The target is a YCII-related domain protein from Bacillota.

Target sequence: MPVQKAPKKHYLLKSQGPRRRDITKEERSIMDAHVAYWTEKMDAGIVLAFGPVHDPSGAYGVAIVEVDDENQVQALIADDPAVKVSLLRTESYPMLAVLPKK

Starting minibinder sequence: SSDDLMLFFTAFLPYVYYNLLRLRRRYRGRLSRERIEEIMRAEGLEGELERLKEEVFEAMEGKPPEEMARVVARGRRKFDRILRRLDRAVARAA

A model of the two together, with the target as the first chain:
């Protein structure tokens, strides 16, 4: 019997964070590390897409991630440098289906 | 809220990091990530990139959206020059 592998799961991540111009240099450095962190996850194939959402009540970021389980997504969120210092708040939502782009 | 902050973190910085990762992918198996980072520092390109990030961040402050787009485009072009210099240095070491 060939090796059986559980199907991958998908989550939508929604990140809310600084919307103010008085962001400090230290906060900018943390946000820089946050961008680097998720860009590496994209290179590793974990992030399928990400981008900003314009919302009149406050802009936020989204990402679609492909993982083995919810524990992996929670670890990804917890390891985000901006989440560790509460500069961003990130929520995850299981996606029922993802229709791949060719 | 301020769109300039959003564009800096979602349009400029991801462009920078994505292209650095693409360069690392091109040399995977020939040079380690750590070696490429050492080359970048030794060539002074890490310092140039940090100054560019500051320049772009400051230049976007208070700009209308079309001017912010031009600031991002100019920043990307300046980064492309840094990236080409890094690529040449990495290629010599490979």
């Amino acid at each position: 019997m060939p090796v059986q592998k559980a199907p991958k799961k998908h989550y939508l991540l929604k990140s809310q964070g600084p919307r103010r111009r008085d962001i400090t240099k230290e906060e900018r450095s943390i946000m820089d590390a946050h961008v680097a962190y998720w860009t590496e996850k994209m290179d590793a194939g974990i992030v399928l897409a990400f981008g900003p959402v314009h919302d009149p009540s406050g802009a936020y970021g989204v990402a679609i991630v492909e993982v083995d389980d919810e524990n992996q997504v929670q670890a990804l969120i917890a390891d985000d440098p901006a989440v560790k210092v509460s500069l961003l708040r990130t929520e995850s939502y299981p996606m029922l289906a993802v229709l791949p782009k060719k | 809220s301020s769109d300039d902050l959003m564009l800096f973190f979602t349009a400029f910085l991801p462009y920078v990091y994505y292209n650095l990762l693409r360069l690392r992918r091109r040399y995977r198996g020939r040079l380690s990530r750590e070696r490429i980072e050492e080359i970048m520092r030794a060539e002074g390109l890490e310092g140039e990139l940090e100054r560019l990030k500051e320049e772009v961040f400051e230049a976007m402050e208070g700009k209308p959206p079309e001017e912010m787009a031009r600031v991002v485009a100019r920043g990307r072009r300046k980064f492309d020059r840094i990236l080409r210099r890094l690529d040449r240095a990495v290629a010599r070491a490979a």

All structures here are computed, and the effects on binding are estimates that no experiment has tested.

For the binder's Asp4Ile/Phe9Tyr variant, we would expect binding on par with that of the starting design, the first incumbent. Both positions lie in helix 1. Asp4 forms a salt bridge with target Arg21 and Phe9 packs against target Ile23 and Met31, whereas in the shifted pose Ile4 and Tyr9 only graze target His54 and Arg28, respectively. New contacts, including those of binder Met6 with target Ile23 and Met31, may offset the losses. The incumbent is retained.

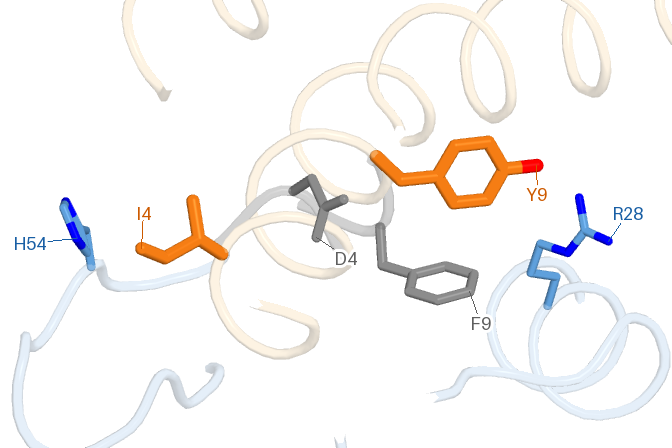
Asp4Ile/Phe9Tyr near target Arg28 and His54, with the old binder laid onto the new pose, old side chains in gray, new ones in orange and target residues in blue. Here and below, any dashes link polar atoms that lie close in one sampled model; a bond that most other predictions lack is treated as absent in the text.

The model suggests that Asp4Thr/Phe9Met leaves affinity for the target lower than before. Thr4 makes no stable contact in place of the salt bridge to target Arg21. Met9 still reaches target Met31 but not Ile23, which also loses binder Phe57. Reduced burial of that hydrophobic side chain may contribute to the decline, and the pair is discarded.

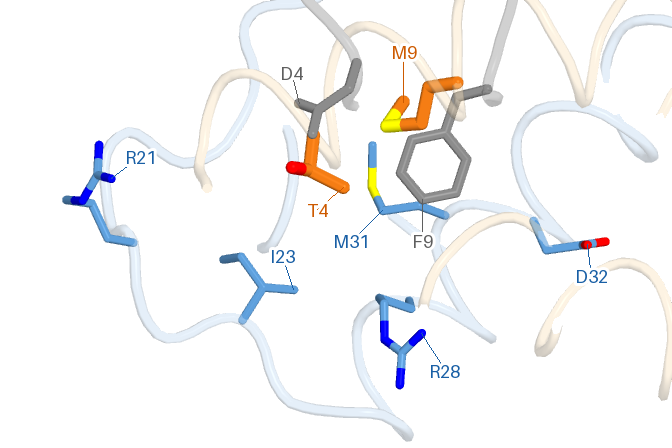
Asp4Thr/Phe9Met with target Arg21, Ile23, Arg28, Met31 and Asp32.

Relative to the incumbent, Tyr18Phe/Lys53Arg is predicted to weaken the association. Without the hydroxyl, the ring at helix 1 position 18 keeps target Met42 but loses Thr39. Arg53, in helix 3, preserves the salt bridge to target Asp32, but binder Tyr17 no longer hydrogen-bonds to that aspartate. Either loss could matter, and neither substitution is kept.

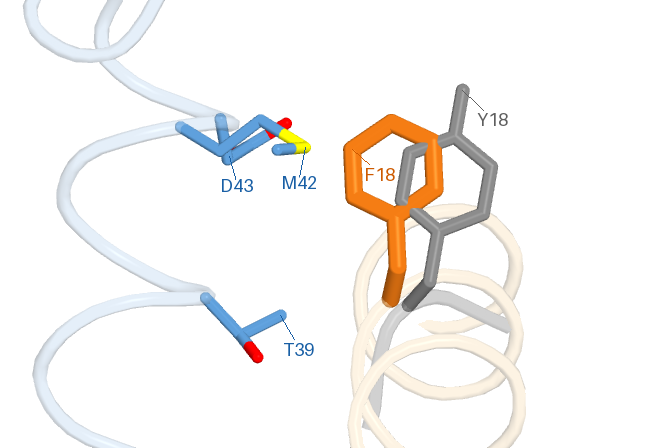
Tyr18Phe with target Thr39, Met42 and Asp43.

With Glu54Asp/Phe57Ile, binding is predicted to improve. In helix 3, the shorter Asp54 maintains the salt bridge to target Arg28, while Ile57 keeps the packing on target Ile23 and gives up that on Arg28. The pose shifts, bringing binder Met6 onto target Met31 and binder Tyr17 onto target Val35, although binder Glu50 now approaches the like-charged target Asp32. The smaller side chains may let helix 1 seat more closely, but their contributions cannot be separated. This candidate becomes the incumbent.

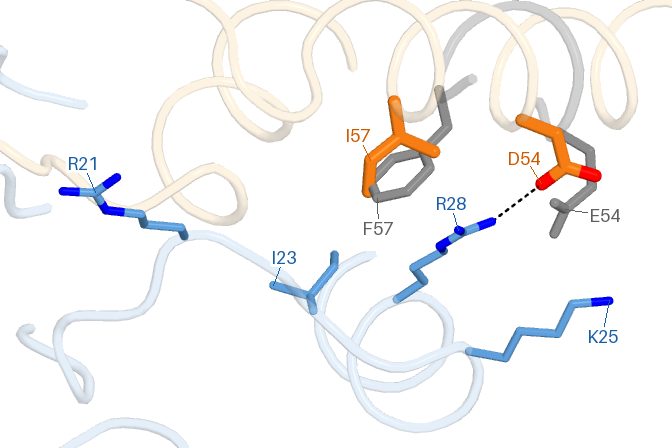
Glu54Asp/Phe57Ile with target Arg21, Ile23, Lys25 and Arg28.

For the Ser2Phe/Leu21Arg variant, we would expect much weaker binding than the incumbent's. At the start of helix 1, Phe2 exchanges the serine's contact with target Arg21 for packing on target Gly17 and Pro18 and a backbone hydrogen bond with Arg20. Arg21 of the binder forms a salt bridge with target Asp43, but the leucine's packing on target Thr39 and Asp43 is gone. The binder also shifts, and its Met6 and Tyr18 leave target Met31 and Met42, respectively. The new polar contacts seem a poor exchange for this packing, and the candidate is dropped.

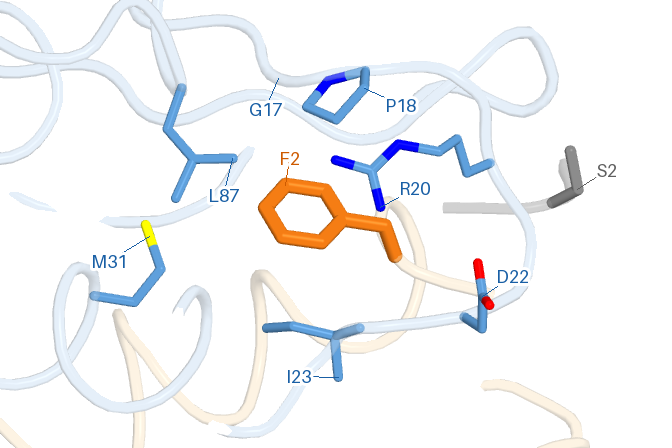
Ser2Phe near target Gly17, Pro18 and Arg20, with the old binder laid onto the new pose.

The model suggests that Asp4Trp/Ala11Met lowers affinity. Both helix 1 positions are marginal before and after: position 4 goes from brushing target Arg19 and Arg20 to brushing Arg21, and position 11 stays at the edge of target Pro52. The added bulk thus finds little to cover, while binder Met6 and Ile57 lose target Met31 and Ile23, respectively. The incumbent stands.

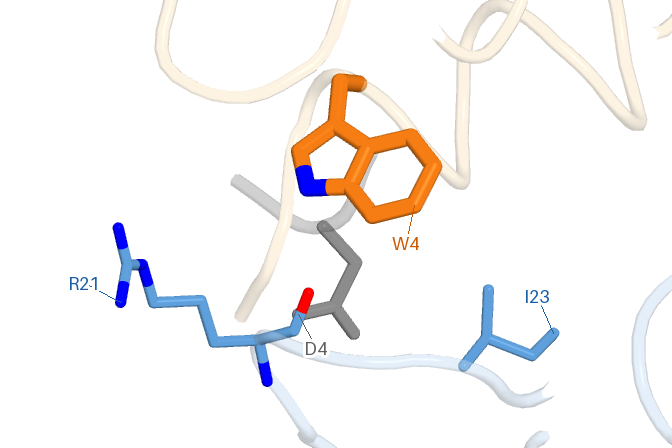
Asp4Trp near target Arg21 and Ile23, with the old binder laid onto the new pose.

Relative to the incumbent, Leu21Lys/Lys53Asn is predicted to weaken the association greatly. Lys21 pairs with target Asp43 but abandons Thr39, and the neutral Asn53 cannot sustain the salt bridge to target Asp32. In the shifted pose, binder Tyr17 also loses its hydrogen bond and packing to that aspartate. Both candidates with a cation at position 21 fare badly, which hints that leucine suits this site, although each carries a second substitution. The pair is set aside.

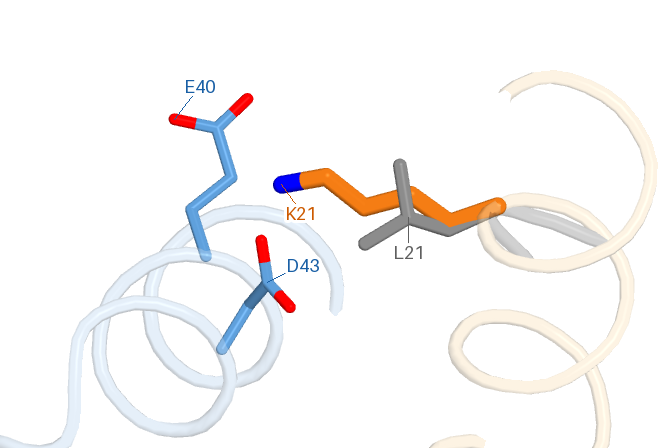
Leu21Lys near target Glu40 and Asp43, with the old binder laid onto the new pose.

With Asp4Gln/Phe8Tyr, predicted binding suffers severely. Gln4 lacks even the aspartate's slight contacts. Phe8, also in helix 1, packs against target His54, but Tyr8 only skims target Asp32 in a rearranged pose that also loses the packing on target Met31 and Ile23. The added hydroxyl may be poorly accommodated beside the histidine, though its effect is not isolated. Neither substitution is carried forward.

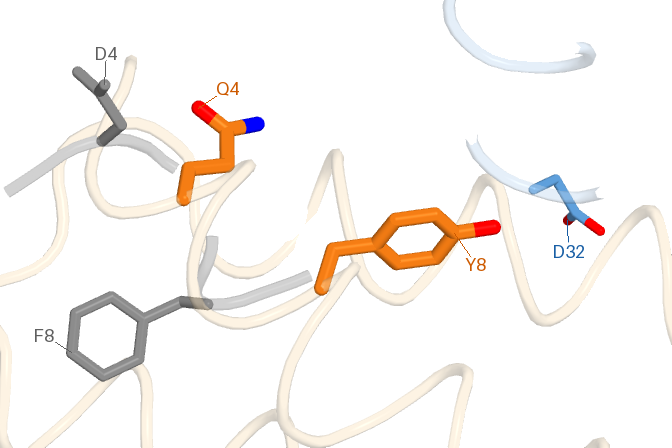
Asp4Gln/Phe8Tyr near target Asp32, with the old binder laid onto the new pose.

For the Ser2Glu/Asp3Trp variant, we would expect weaker binding than the incumbent's. Glu2 lies against target Arg19 and Arg20 instead of Arg21, without forming a salt bridge. Trp3 forfeits the aspartate's salt bridge to target Arg19 and makes only glancing contact with target Gly58 and Ala59. Moving the negative charge along by one residue apparently does not replace its pairing with this arginine-rich loop, and the incumbent is kept.

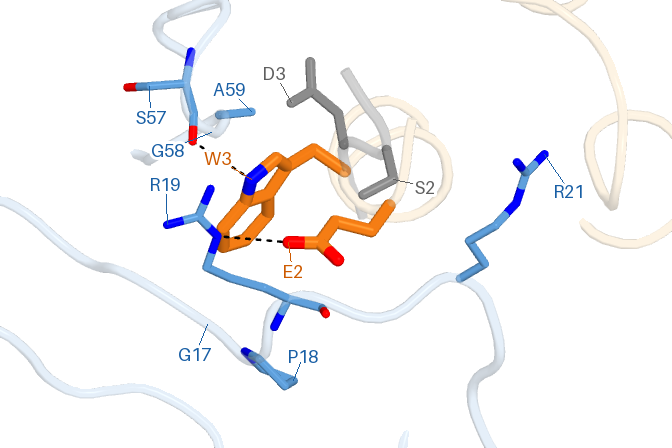
Ser2Glu/Asp3Trp with target residues including Arg19, Arg21, Gly58 and Ala59.

The model suggests that Leu7His/Tyr17Leu leaves affinity far lower than before. In helix 1, Leu7 packs on target Ala59, whereas the more polar His7 finds no lasting partner. Tyr17 spans target Asp32, Val35, Ala36 and Thr39 and hydrogen-bonds to the aspartate; Leu17 reaches only Val35 and Ala36, probably because it is shorter and has no donor group. The pose shifts, and the salt bridges from binder Arg28 and Arg33 to target Asp43 and Glu40, respectively, break. The candidate is discarded.

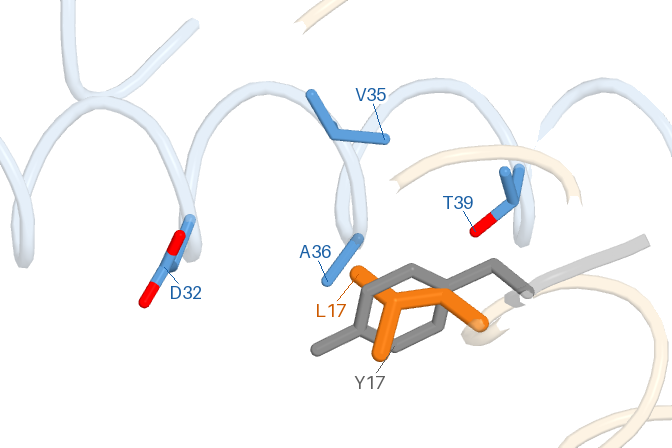
Tyr17Leu with target Asp32, Val35, Ala36 and Thr39.

Relative to the incumbent, Arg24Glu/Arg25His is predicted to weaken the association. These arginines, near the end of helix 1, form salt bridges with target Glu40 and Asp43, respectively. Glu24 makes no persistent contact, His25 offers only a hydrogen bond to target Asp43, and binder Arg28 loses its bridge to the same residue. This acidic patch probably favors positive charge, and both arginines stay.

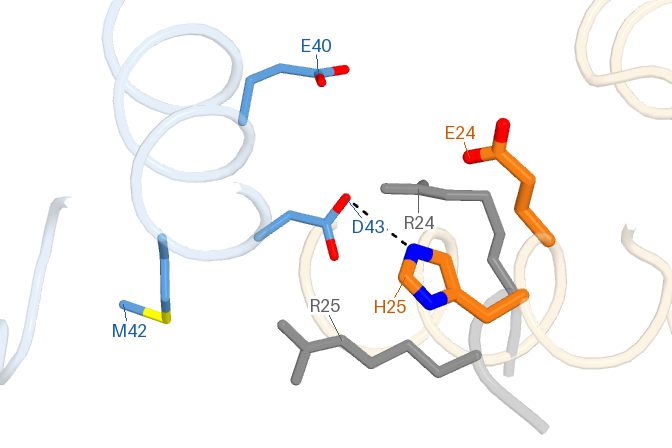
Arg24Glu/Arg25His with target Glu40, Met42 and Asp43.

With Ala11Thr/Pro14Ile, binding is predicted to improve greatly. Thr11, like the alanine, sits at the fringe of target Pro52. Ile14 keeps the proline's packing on target Val35 and Phe50 and extends it to Pro52. Nearby, binder Leu7 gains target Pro52 and His54, and binder Asp4 hydrogen-bonds to that histidine. Isoleucine plausibly fills the hydrophobic surface between the target's helix and strand more fully, and it restores a backbone amide hydrogen that proline denies helix 1. The pair is adopted in the new incumbent.

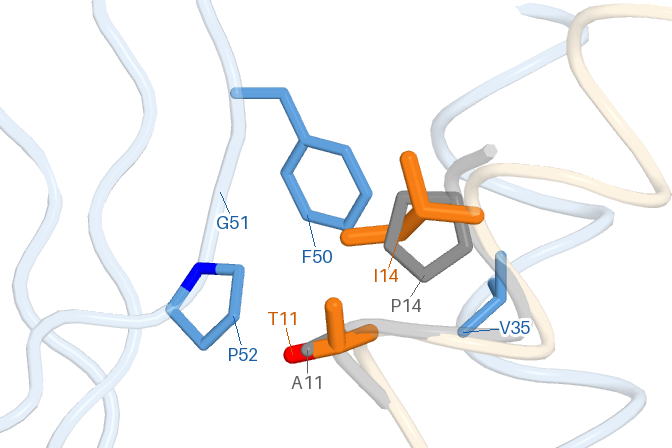
Ala11Thr/Pro14Ile with target Val35, Phe50, Gly51 and Pro52.

For the Tyr17Arg/Ile57Phe variant, we would expect binding comparable to the incumbent's. Arg17 replaces the hydrogen bond to target Asp32 with a salt bridge and still lies across target Val35, Ala36 and Thr39. Unlike the leucine tried earlier, it appears to supply both the reach and the polar tip of tyrosine. Phe57 packs on target Ile23 and Arg28, as Ile57 does in the current incumbent, which is retained.

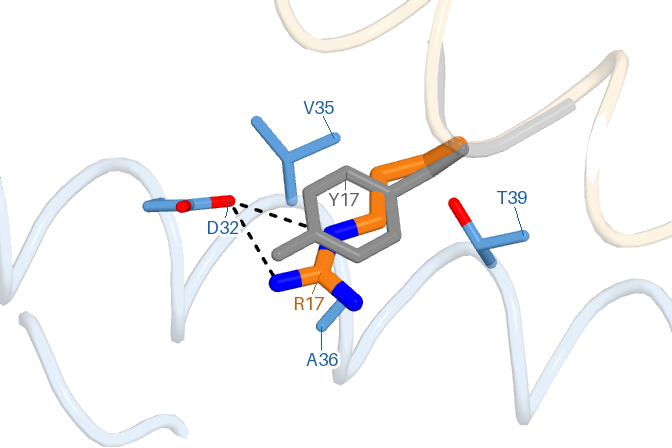
Tyr17Arg with target Asp32, Val35, Ala36 and Thr39.

The model suggests that Thr11Ala/Ile57Phe leaves affinity about where it was. Both substitutions restore starting residues. Position 11 remains peripheral to target Pro52, and position 57 again covers target Ile23 and Arg28. Because this candidate keeps Ile14 and performs like the incumbent without Thr11, the earlier large gain is most reasonably attributed to Pro14Ile. The incumbent is unchanged.

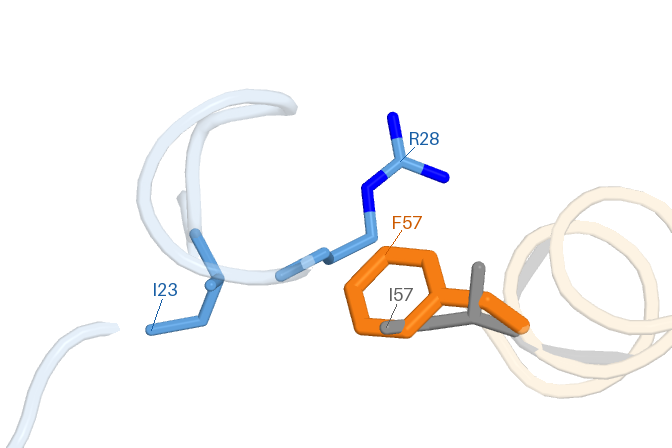
Ile57Phe with target Ile23 and Arg28.

Relative to the incumbent, Leu5Lys/Arg24Lys is predicted to weaken the association. In helix 1, Lys5 trades the leucine's packing on target Asp22 and Ile23 for a salt bridge to the aspartate. Lys24 keeps its charge but neither of the arginine's bridges, to target Glu40 and Asp43, suggesting that the longer reach and broader guanidinium group matter. Binder Asp54 and Glu58 also disengage from target Arg28. The pair is not kept.

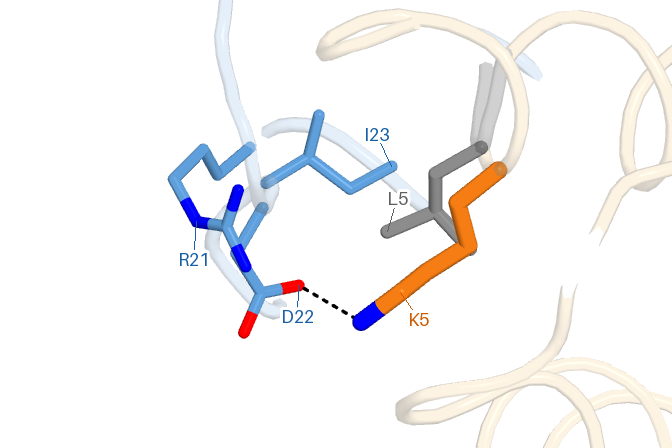
Leu5Lys with target Arg21, Asp22 and Ile23.

With Leu7Gly/Arg25His, predicted binding declines. Leu7 packs against target Pro52, His54 and Ala59, while glycine, which has no side chain and tends to destabilize helices, hardly contacts even Pro52. Binder Phe8 loses target His54 as well. His25 again reduces the salt bridge with target Asp43 to a hydrogen bond. Both substitutions could contribute, and the incumbent stands.

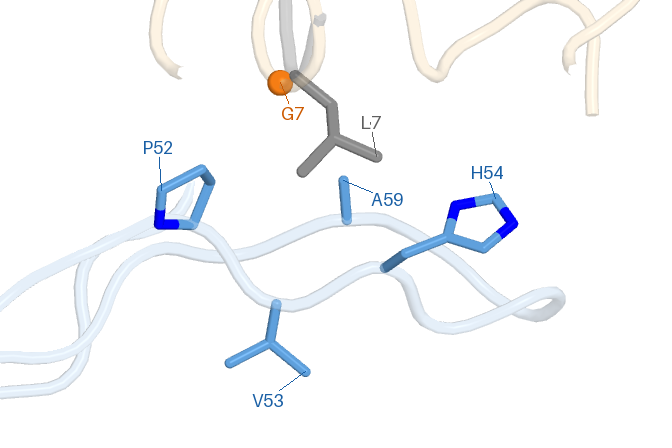
Leu7Gly with target Pro52, Val53, His54 and Ala59.

For the Asp4Glu/Leu13Thr variant, we would expect far weaker binding than the incumbent's. The longer Glu4 loses the hydrogen bond to target His54. In the middle of helix 1, Leu13 packs on target Asp32 and Val35, but the smaller, more polar Thr13 retains only Val35. Target Arg28 also loses binder Phe9 and Asp54. Thinner packing at the center of the interface may be responsible, though the contacts do not fully account for so large a drop. The candidate is dropped.

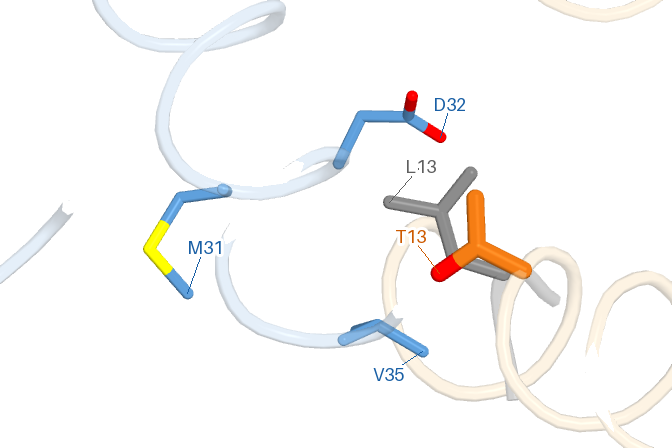
Leu13Thr with target Met31, Asp32 and Val35.

The model suggests that Thr11Ala/Glu58Asp leaves affinity essentially unchanged. Position 11 again only grazes target Pro52, and Asp58, in helix 3, maintains the glutamate's salt bridge to target Arg28. Either acid appears able to reach this flexible partner, and the incumbent is retained.

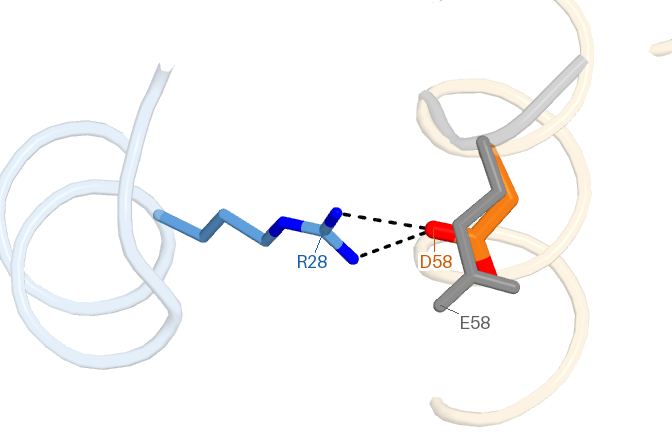
Glu58Asp with target Arg28.

The best design overall is the starting binder with Ala11Thr/Pro14Ile/Glu54Asp/Phe57Ile. Its interface is modeled with confidence, and it is predicted to bind far more strongly than the starting design.

Final sequence: SSDDLMLFFTTFLIYVYYNLLRLRRRYRGRLSRERIEEIMRAEGLEGELERLKDEVIEAMEGKPPEEMARVVARGRRKFDRILRRLDRAVARAA

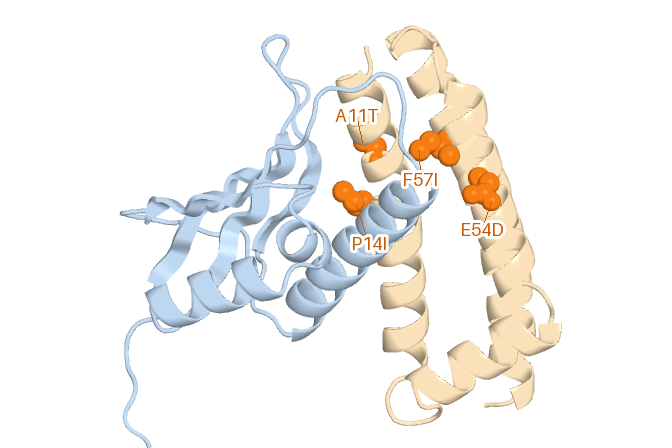
The final complex, with the target in pale blue, the binder in pale orange and side chains that differ from the start as orange spheres.

The predictions favor a binder whose helix 1 presents a well-filled hydrophobic face. The best-supported choice is isoleucine rather than proline at position 14, against target Val35, Phe50 and Pro52. Most other preferences are inferred from paired substitutions. They point to leucines at binder positions 5, 7, 13 and 21 and to Phe8 against target His54. Position 17 appears to need a long side chain with a hydrogen-bond donor for target Asp32, whether tyrosine or arginine, and position 57 accepts isoleucine or phenylalanine against target Ile23.

Around this core, the predictions favor complementary charge: binder Arg24 and Arg25 facing target Glu40 and Asp43, Lys53 facing target Asp32, Asp3 facing target Arg19, and acids at 54 and 58 facing target Arg28. Position 11 tolerates alanine or threonine. The models discourage trading hydrophobic packing for a new salt bridge, placing small or polar residues in the core, removing the arginines opposite the acidic patch, and adding bulky aromatics at the binder's N-terminus.